Minibinder design against a Paraburkholderia DUF4142 protein

An arginine stood out at the binding site of this target, a DUF4142 domain-containing protein from Paraburkholderia, its long, charged side chain rising from a helix among alanines and valines. All structures and binding outcomes here were predicted by computer, not measured.

Target sequence: MIPSRKAAALVLLAALSLRMYDVHAQHTDQQIAAILMVANRAEIEAGNLALSRSQRRSIQNFAGQMIAEHRDLYQSAVELTQRLMLYPENSRMSEAFRNEGDDNLARLNAADEYAFDGDYLYQQVTYNQQLVHAVDNTLLPSAKNAELKALLVRARVIFILNLDHAIRLQSARVW

Starting binder, 65 residues: MSDLFDPRFIARLRRRLDRSDDPSHERARILLDAAIYALRRDDDEEARIIAAELIEFVLKILRRR

Co-folded model of the target and the binder:
């Protein structure tokens, strides 16, 4: 089975990235938690809209997976912050992800039936690229709590797999 | 709590995931591979915490049935 080789390579690159980012922390664990919660909520909202608007089974299945996985991540972040008494704190980065999610949702709401699926997939590619970039360059290097780091590693894996899935769905379209 | 890092336990878990054709188990398999990779960093406490998080989530996925 070939998929595990590519997945293992992505995991290996993630571990190497952790070692490469020995920089001064730019975000607190409270701010990191808020960023995760904002991003997961944005993905859940977009997924719910796609589930109701798309007529394609492949898009509906992808949206359902996005909803389920981001609910899991969101719940994990809530449970962790409550247990550690880390009160989520907004930052410029959390507001940027919130605003991008809101703008994306507004554009999806305005899209007609012919544009919706393409717009959803395009947004999933760009939003997940931005999330992976943020995790690698900012969140993991900044995180101090080991359990939060573990949650970020899990989130990174999910974001990469969903990015790859969205790209494959874009490529599989017959026009 | 069982020893999450016992190689025999991990091997059984991996075989169970390898035999599954459930799409959610494909993601679980990838997460388990990440945990196995983290455990190869033998003297790294953070790597062990990461591995435990990933393995516990794999077990959560498997319990949903």
């Amino acid at each position: 089975m070939i998929p595990s080789r590519k997945a293992a390579a992505l995991v290996l690159l993630a571990a190497l990235s952790l070692r490469m980012y020995d920089v001064h922390a730019q975000h607190t664990d409270q701010q990191i938690a808020a960023i995760l919660m904002v991003a997961n909520r944005a993905e859940i909202e977009a997924g719910n809209l796609a589930l109701s608007r798309s007529q394609r089974r492949s898009i509906q299945n992808f949206a359902g997976q996005m909803i389920a996985e981001h609910r899991d991540l969101y719940q994990s972040a809530v449970e962790l912050t409550q247990r550690l008494m880390l009160y989520p704190e907004n930052s410029r980065m959390s507001e940027a992800f919130r605003n991008e999610g809101d703008d994306n949702l507004a554009r999806l709401n305005a899209a007609d039936e012919y544009a919706f699926d393409g717009d959803y997939l395009y947004q999933q590619v760009t939003y997940n690229q931005q999330l992976v970039h943020a995790v690698d360059n900012t969140l993991l290097p900044s995180a101090k709590n080991a359990e939060l780091k573990a949650l970020l590693v899990r989130a990174r894996v999910i974001f990469i797999l969903n990015l790859d899935h969205a790209i494959r769905l874009q490529s599989a379209r017959v026009w | 709590m069982s020893d999450l890092f016992d190689p025999r336990f991990i091997a059984r878990l991996r075989r169970r995931l390898d035999r599954s054709d459930d799409p959610s188990h494909e993601r679980a398999r990838i997460l388990l591979d990440a945990a196995i990779y983290a455990l190869r960093r033998d003297d790294d406490e953070e790597a062990r915490i990461i591995a435990a998080e990933l393995i516990e989530f794999v077990l959560k996925i498997l319990r949903r049935r």

The binder lay against the site with its second and third helices. Each candidate was made from the baseline, the best design up to that point, and compared with it. Target residues are marked as such below; all others belong to the binder.

With Arg41→Met, Glu46→Gln and Phe57→Leu included, the binder was predicted to fall far short of the baseline. No reliable pose emerged. Arg41 had made no stable contact, but on the third helix Glu46 had formed a salt bridge with target Lys149, and Phe57 had rested on target Asp72 and Arg154. Losing the charge, the ring or both may have been responsible.

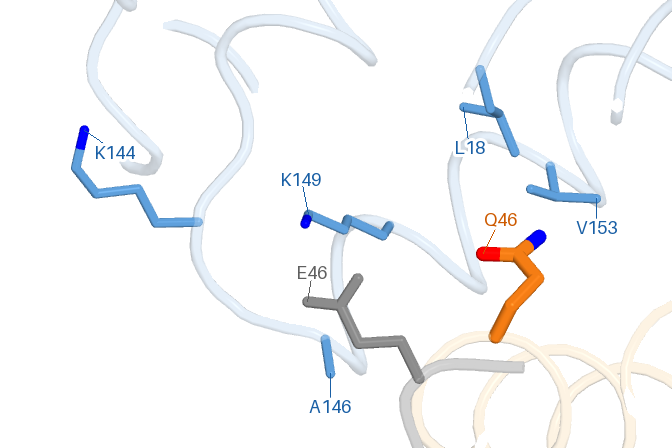
Glu46→Gln overlaid on the earlier pose near target Lys149, with the old side chain gray, the new one orange and target residues blue. The close-ups each come from a single predicted structure, whose polar contacts are dashed; the text follows the consensus of the predictions, so the two can differ.

The Arg41→Asn, Ile50→Phe candidate's predicted affinity decreased sharply, again without a dependable pose. Ile50, on the third helix, had fitted against target Ala150 and Val153. A phenyl ring may have been too bulky there, though it was not tested alone.

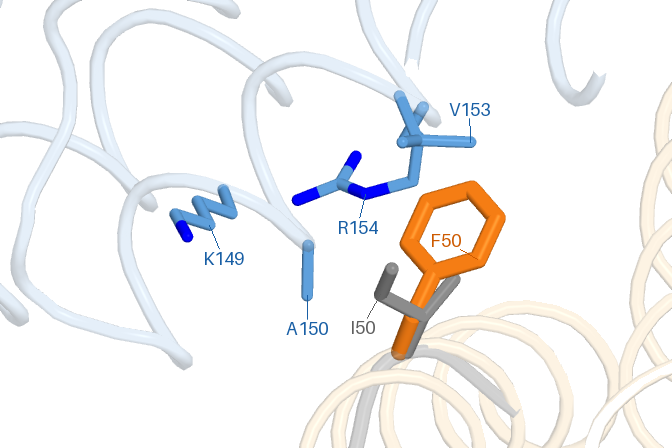
Ile50→Phe overlaid on the earlier pose beside target Ala150 and Val153.

Introducing Asp33→Asn and Leu54→Met brought a decline in computed binding. The candidate could not be placed with confidence. Asp33 had no lasting contact, while Leu54, on the third helix, had leaned on target Val153 and Arg154. Flexible methionine perhaps filled that space less well than branched leucine.

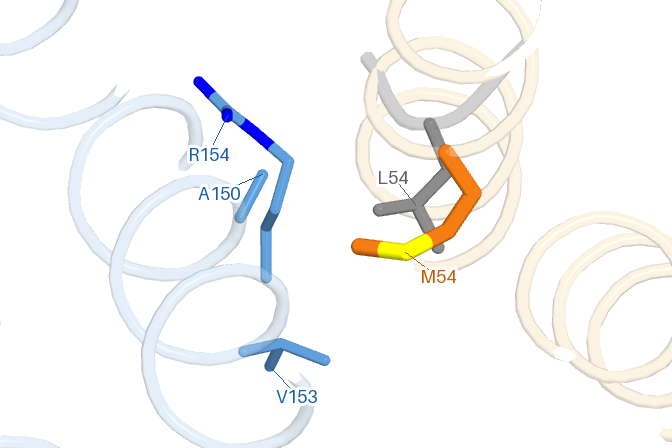
Leu54→Met with target Ala150, Val153 and Arg154.

The effect of Leu31→Glu with Leu54→Lys was to lower modelled affinity. The pose was uncertain. Leu31, on the second helix, had covered target Val157, so both replacements put charges into a nonpolar patch, where shedding water would probably be costly.

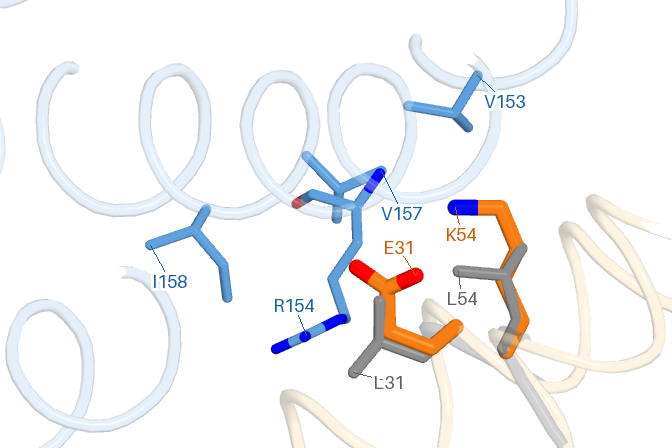
Leu31→Glu and Leu54→Lys overlaid on the earlier pose near target Val153, Arg154 and Val157.

When Arg27→Lys and Glu46→Trp were made, predicted recognition of the target deteriorated. No pose was convincing. From the second helix, Arg27 had paired with target Glu69, hydrogen-bonded to target Asn162 and lain against target Leu161. Lysine offered fewer hydrogen-bonding groups, and tryptophan could not keep Glu46's salt bridge; either could have mattered.

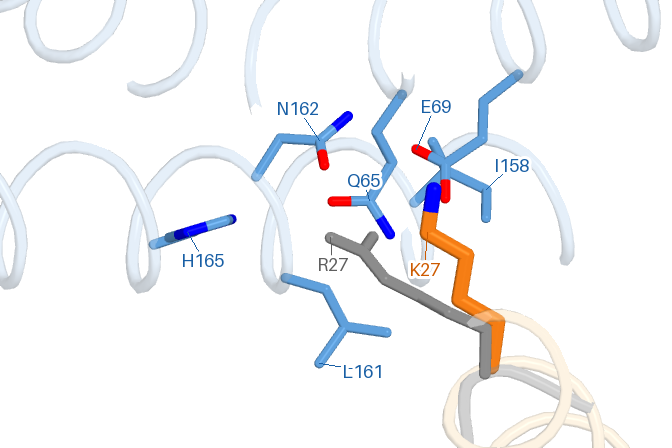
Arg27→Lys overlaid on the earlier pose near target Glu69, Leu161 and Asn162.

Tyr37→Arg left the binder's predicted hold about as it was. Neither side chain at this second-helix position engaged the target consistently, and the starting design remained the baseline.

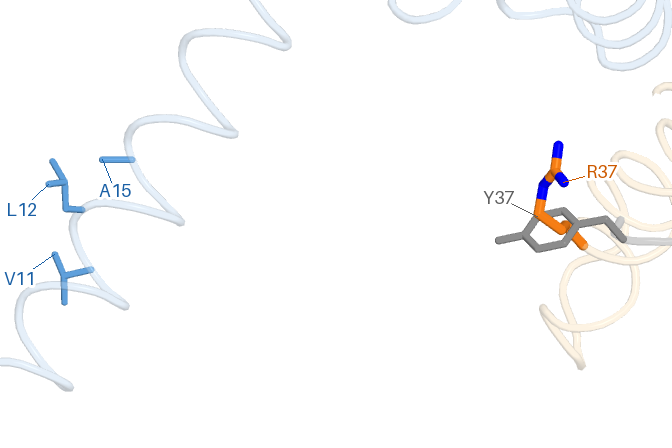
Tyr37→Arg with target Val11, Leu12 and Ala15.

With Tyr37→Gly and Glu53→Ser, the binder was expected to outbind the baseline, and it took over that role. Position 37 still made no stable contact. On the third helix, Glu53 had touched target Ala150 and formed a salt bridge with target Arg154, whereas serine only grazed the alanine. The pose shifted, so smaller side chains may have allowed a better seating, but the contacts alone did not explain the gain.

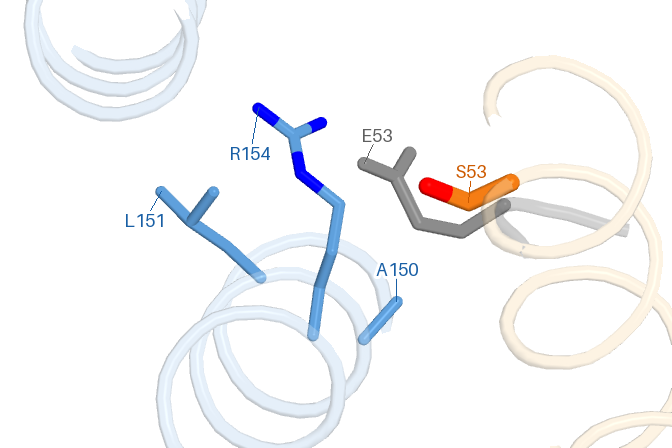
Glu53→Ser with target Ala150 and Arg154.

The Arg14→Glu, Ile49→Met candidate's computed affinity dropped steeply. It had no trustworthy pose. Ile49, on the third helix, had sat against target Ala146 and Glu147, while Arg14, on the first, had no regular partner on the target. Poorer packing was one possible cause, and a charge reversal that unsettled the binder was another.

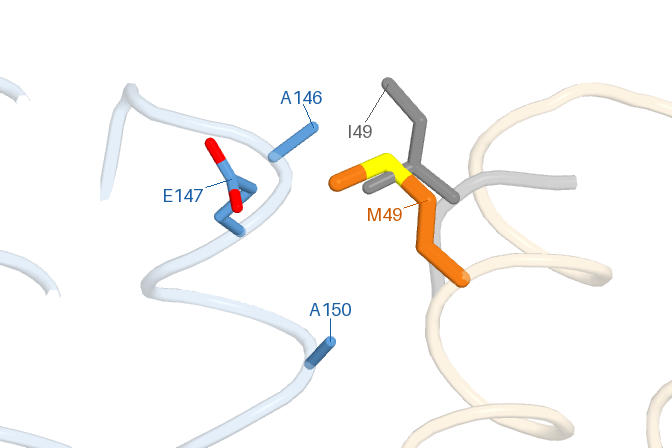
Ile49→Met with target Ala146, Glu147 and Ala150.

Introducing Phe57→Tyr gave an improvement in predicted binding and was carried forward. In the shifted pose, phenylalanine had reached only target Arg154. Tyrosine kept that contact and also packed against and hydrogen-bonded to target Asp72. The added hydroxyl evidently outweighed Glu46's lost contact with target Ala146.

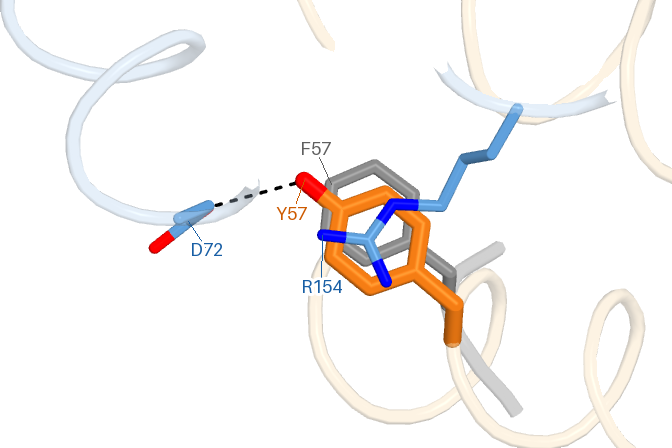
Phe57→Tyr with target Asp72 and Arg154.

What Tyr57→Leu did was lower modelled affinity greatly. Leucine touched target Arg154 and Ile158 but lost target Asp72 altogether, and neighbouring contacts rearranged. This suggested that the position needed a flat ring along the arginine, ideally with a polar tip, and that nonpolar bulk was not enough.

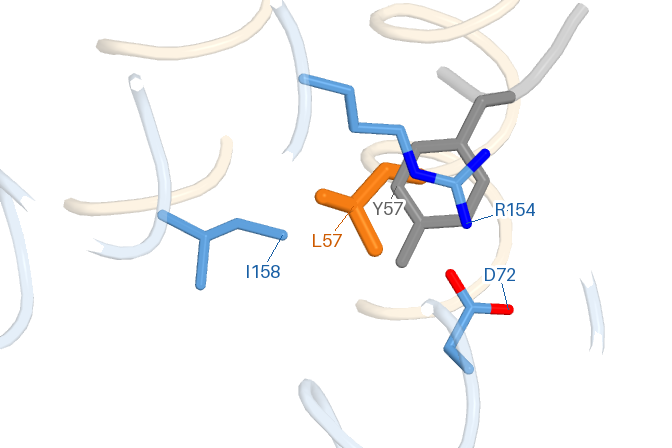
Tyr57→Leu with target Asp72, Arg154 and Ile158.

Once Leu31→Phe and Asp42→Ser were made, computed recognition improved, and both joined the baseline. Phenylalanine kept leucine's contacts with target Arg154 and Val157 and extended to target Ile158. Elsewhere, Ile50 gained target Val153 and Arg27 gained target Gln65, while Ile30 lost target Val157 and Ile50 lost target Lys149. Loop position 42 stayed out of contact, making wider nonpolar coverage the likelier, though unproven, cause.

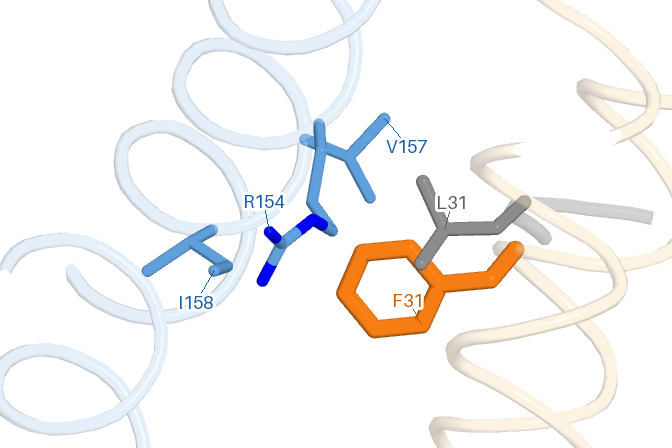
Leu31→Phe with target Arg154, Val157 and Ile158.

Ile50→Ala left the predicted hold looser than the baseline's. Alanine still met target Ala150 but could not reach target Val153, which Leu54 also lost. The short side chain probably left the patch underfilled.

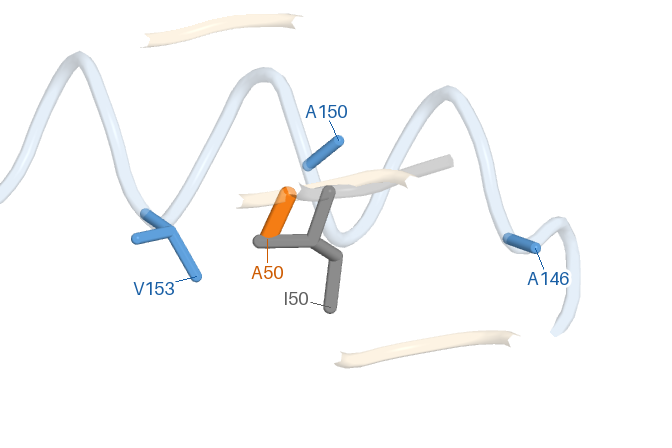
Ile50→Ala with target Ala150 and Val153.

Carrying Ser24→Ala and Ala34→Asn, both on the second helix, the binder was predicted to outperform the baseline, and replaced it. Ala34 had only brushed target Val157, whereas the longer asparagine settled against it. Position 24 made no stable contact, although alanine might have steadied the helix, so the credit could not be divided.

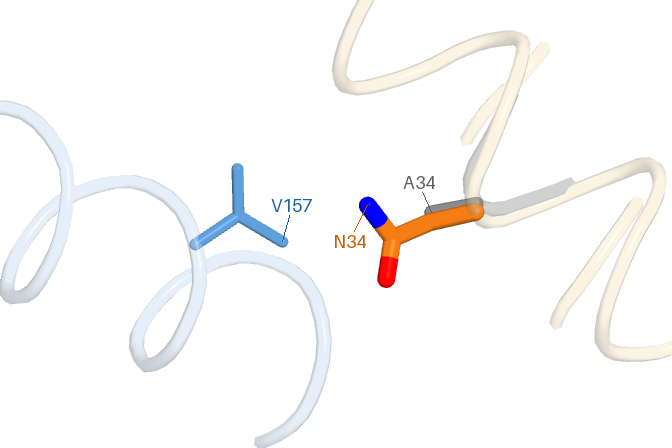
Ala34→Asn with target Val157.

The Glu46→Asp, Ile50→Val candidate's modelled affinity decreased. Aspartate kept the salt bridge to target Lys149 but no longer packed against it or target Ala146. Valine retained target Ala150 and Val153, though Leu54 lost the latter. Trimming a carbon from each side chain plausibly loosened the fit.

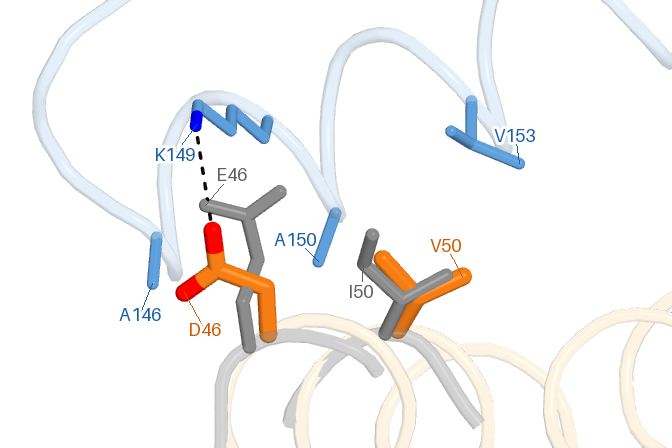
Glu46→Asp and Ile50→Val with target Ala146, Lys149, Ala150 and Val153.

Introducing Arg27→Leu produced a large decline in predicted binding. No credible pose remained. Besides lying along target Gln65 and Leu161, arginine had supplied a salt bridge to target Glu69 and a hydrogen bond to target Asn162. Leucine could form neither bond, and this lone replacement pointed to Arg27 as an anchor.

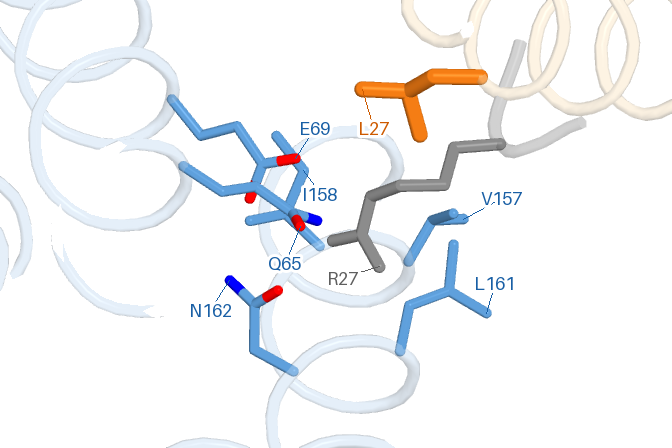
Arg27→Leu with target Gln65, Glu69, Leu161 and Asn162.

Together, Glu46→Leu and Tyr57→Trp lowered computed affinity severely. The pose was again unresolved. Leucine removed the charge facing target Lys149, and tryptophan put a larger ring without a hydroxyl where tyrosine had bonded to target Asp72. Either might have sufficed.

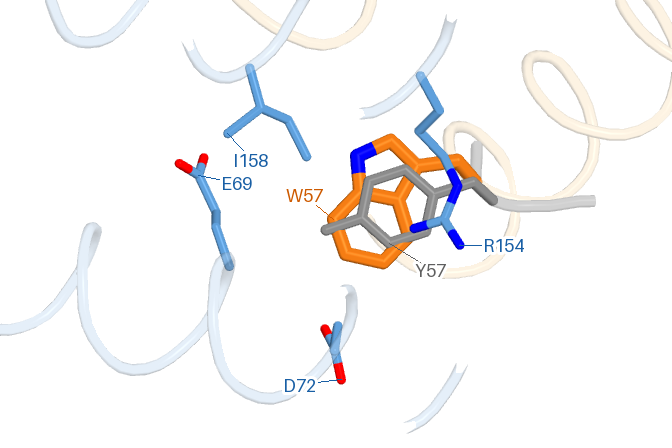
Tyr57→Trp with target Glu69, Asp72, Arg154 and Ile158.

When Asn34→Glu was made, predicted recognition continued essentially unaltered, and the baseline stood. Glutamate rested on target Val157 as asparagine had, suggesting that reach mattered more than charge here. Leu54 lost target Val153 at no evident cost.

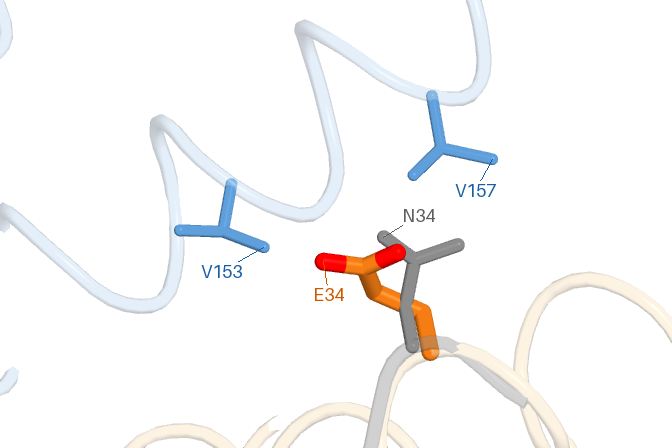
Asn34→Glu with target Val153 and Val157.

Arg14→Gln, Ile30→Val and Asn34→Glu left the modelled hold tighter, and all three were kept. On the second helix, Val30 touched target Val157 as well as target Leu161, which alone had met isoleucine. Glu34 now spanned target Val153 and Val157, and Gln14 stayed clear. Since Glu34 had been neutral by itself, the gain presumably needed at least one of its companions.

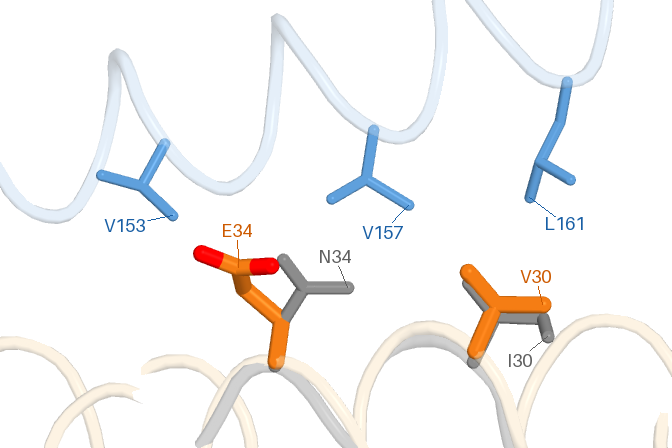
Ile30→Val and Asn34→Glu with target Val153, Val157 and Leu161.

With Asp3→Glu and Arg65→Gln, the binder was expected to track the baseline closely. Both lay in loops at the binder's ends, without stable target contacts before or after, and neither was adopted.

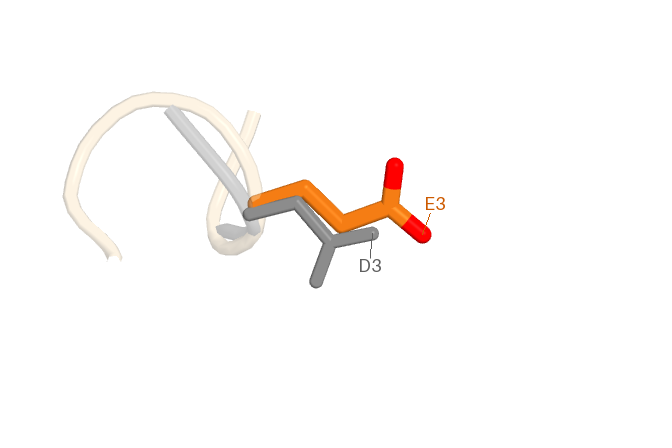
Asp3→Glu, with no target residue close enough to be drawn.

The best design overall therefore carried Arg14→Gln, Ser24→Ala, Ile30→Val, Leu31→Phe, Ala34→Glu, Tyr37→Gly, Asp42→Ser, Glu53→Ser and Phe57→Tyr. It was predicted to bind far better than the starting design, with a confidently modelled interface.

Final sequence: MSDLFDPRFIARLQRRLDRSDDPAHERARVFLDEAIGALRRSDDEEARIIAASLIEYVLKILRRR

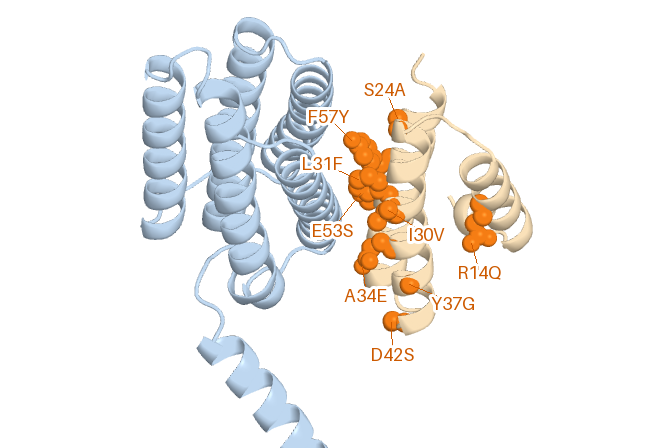
The final complex, with the target pale blue, the binder pale orange and side chains that differ from the start as orange spheres.

The predictions favored a nonpolar centre bordered by specific polar contacts. In the centre, Val30, Phe31, Ile50 and Leu54 covered the target's Ala150, Val153, Val157, Ile158 and Leu161 and the side of its Arg154, with Ile49 against target Ala146 and Glu147. Position 34 appeared to want enough length to reach target Val157, and a small serine at 53 was compatible with a better pose.

At the border, the predictions favored arginine at 27 for target Gln65, Glu69 and Asn162, and tyrosine at 57 for target Asp72 and Arg154. Lys60 and Arg64 also formed salt bridges with target Asp72, though neither was varied. Glutamate at 46 suited target Lys149, but was only ever replaced alongside other residues.

The clearest things to avoid were leucine at 27 or 57 and alanine at 50, each of which weakened predicted binding by itself. Combined replacements also argued, less firmly, against charges at 31 and 54, methionine at 49 or 54, a ring at 50 and loss of the acid at 46.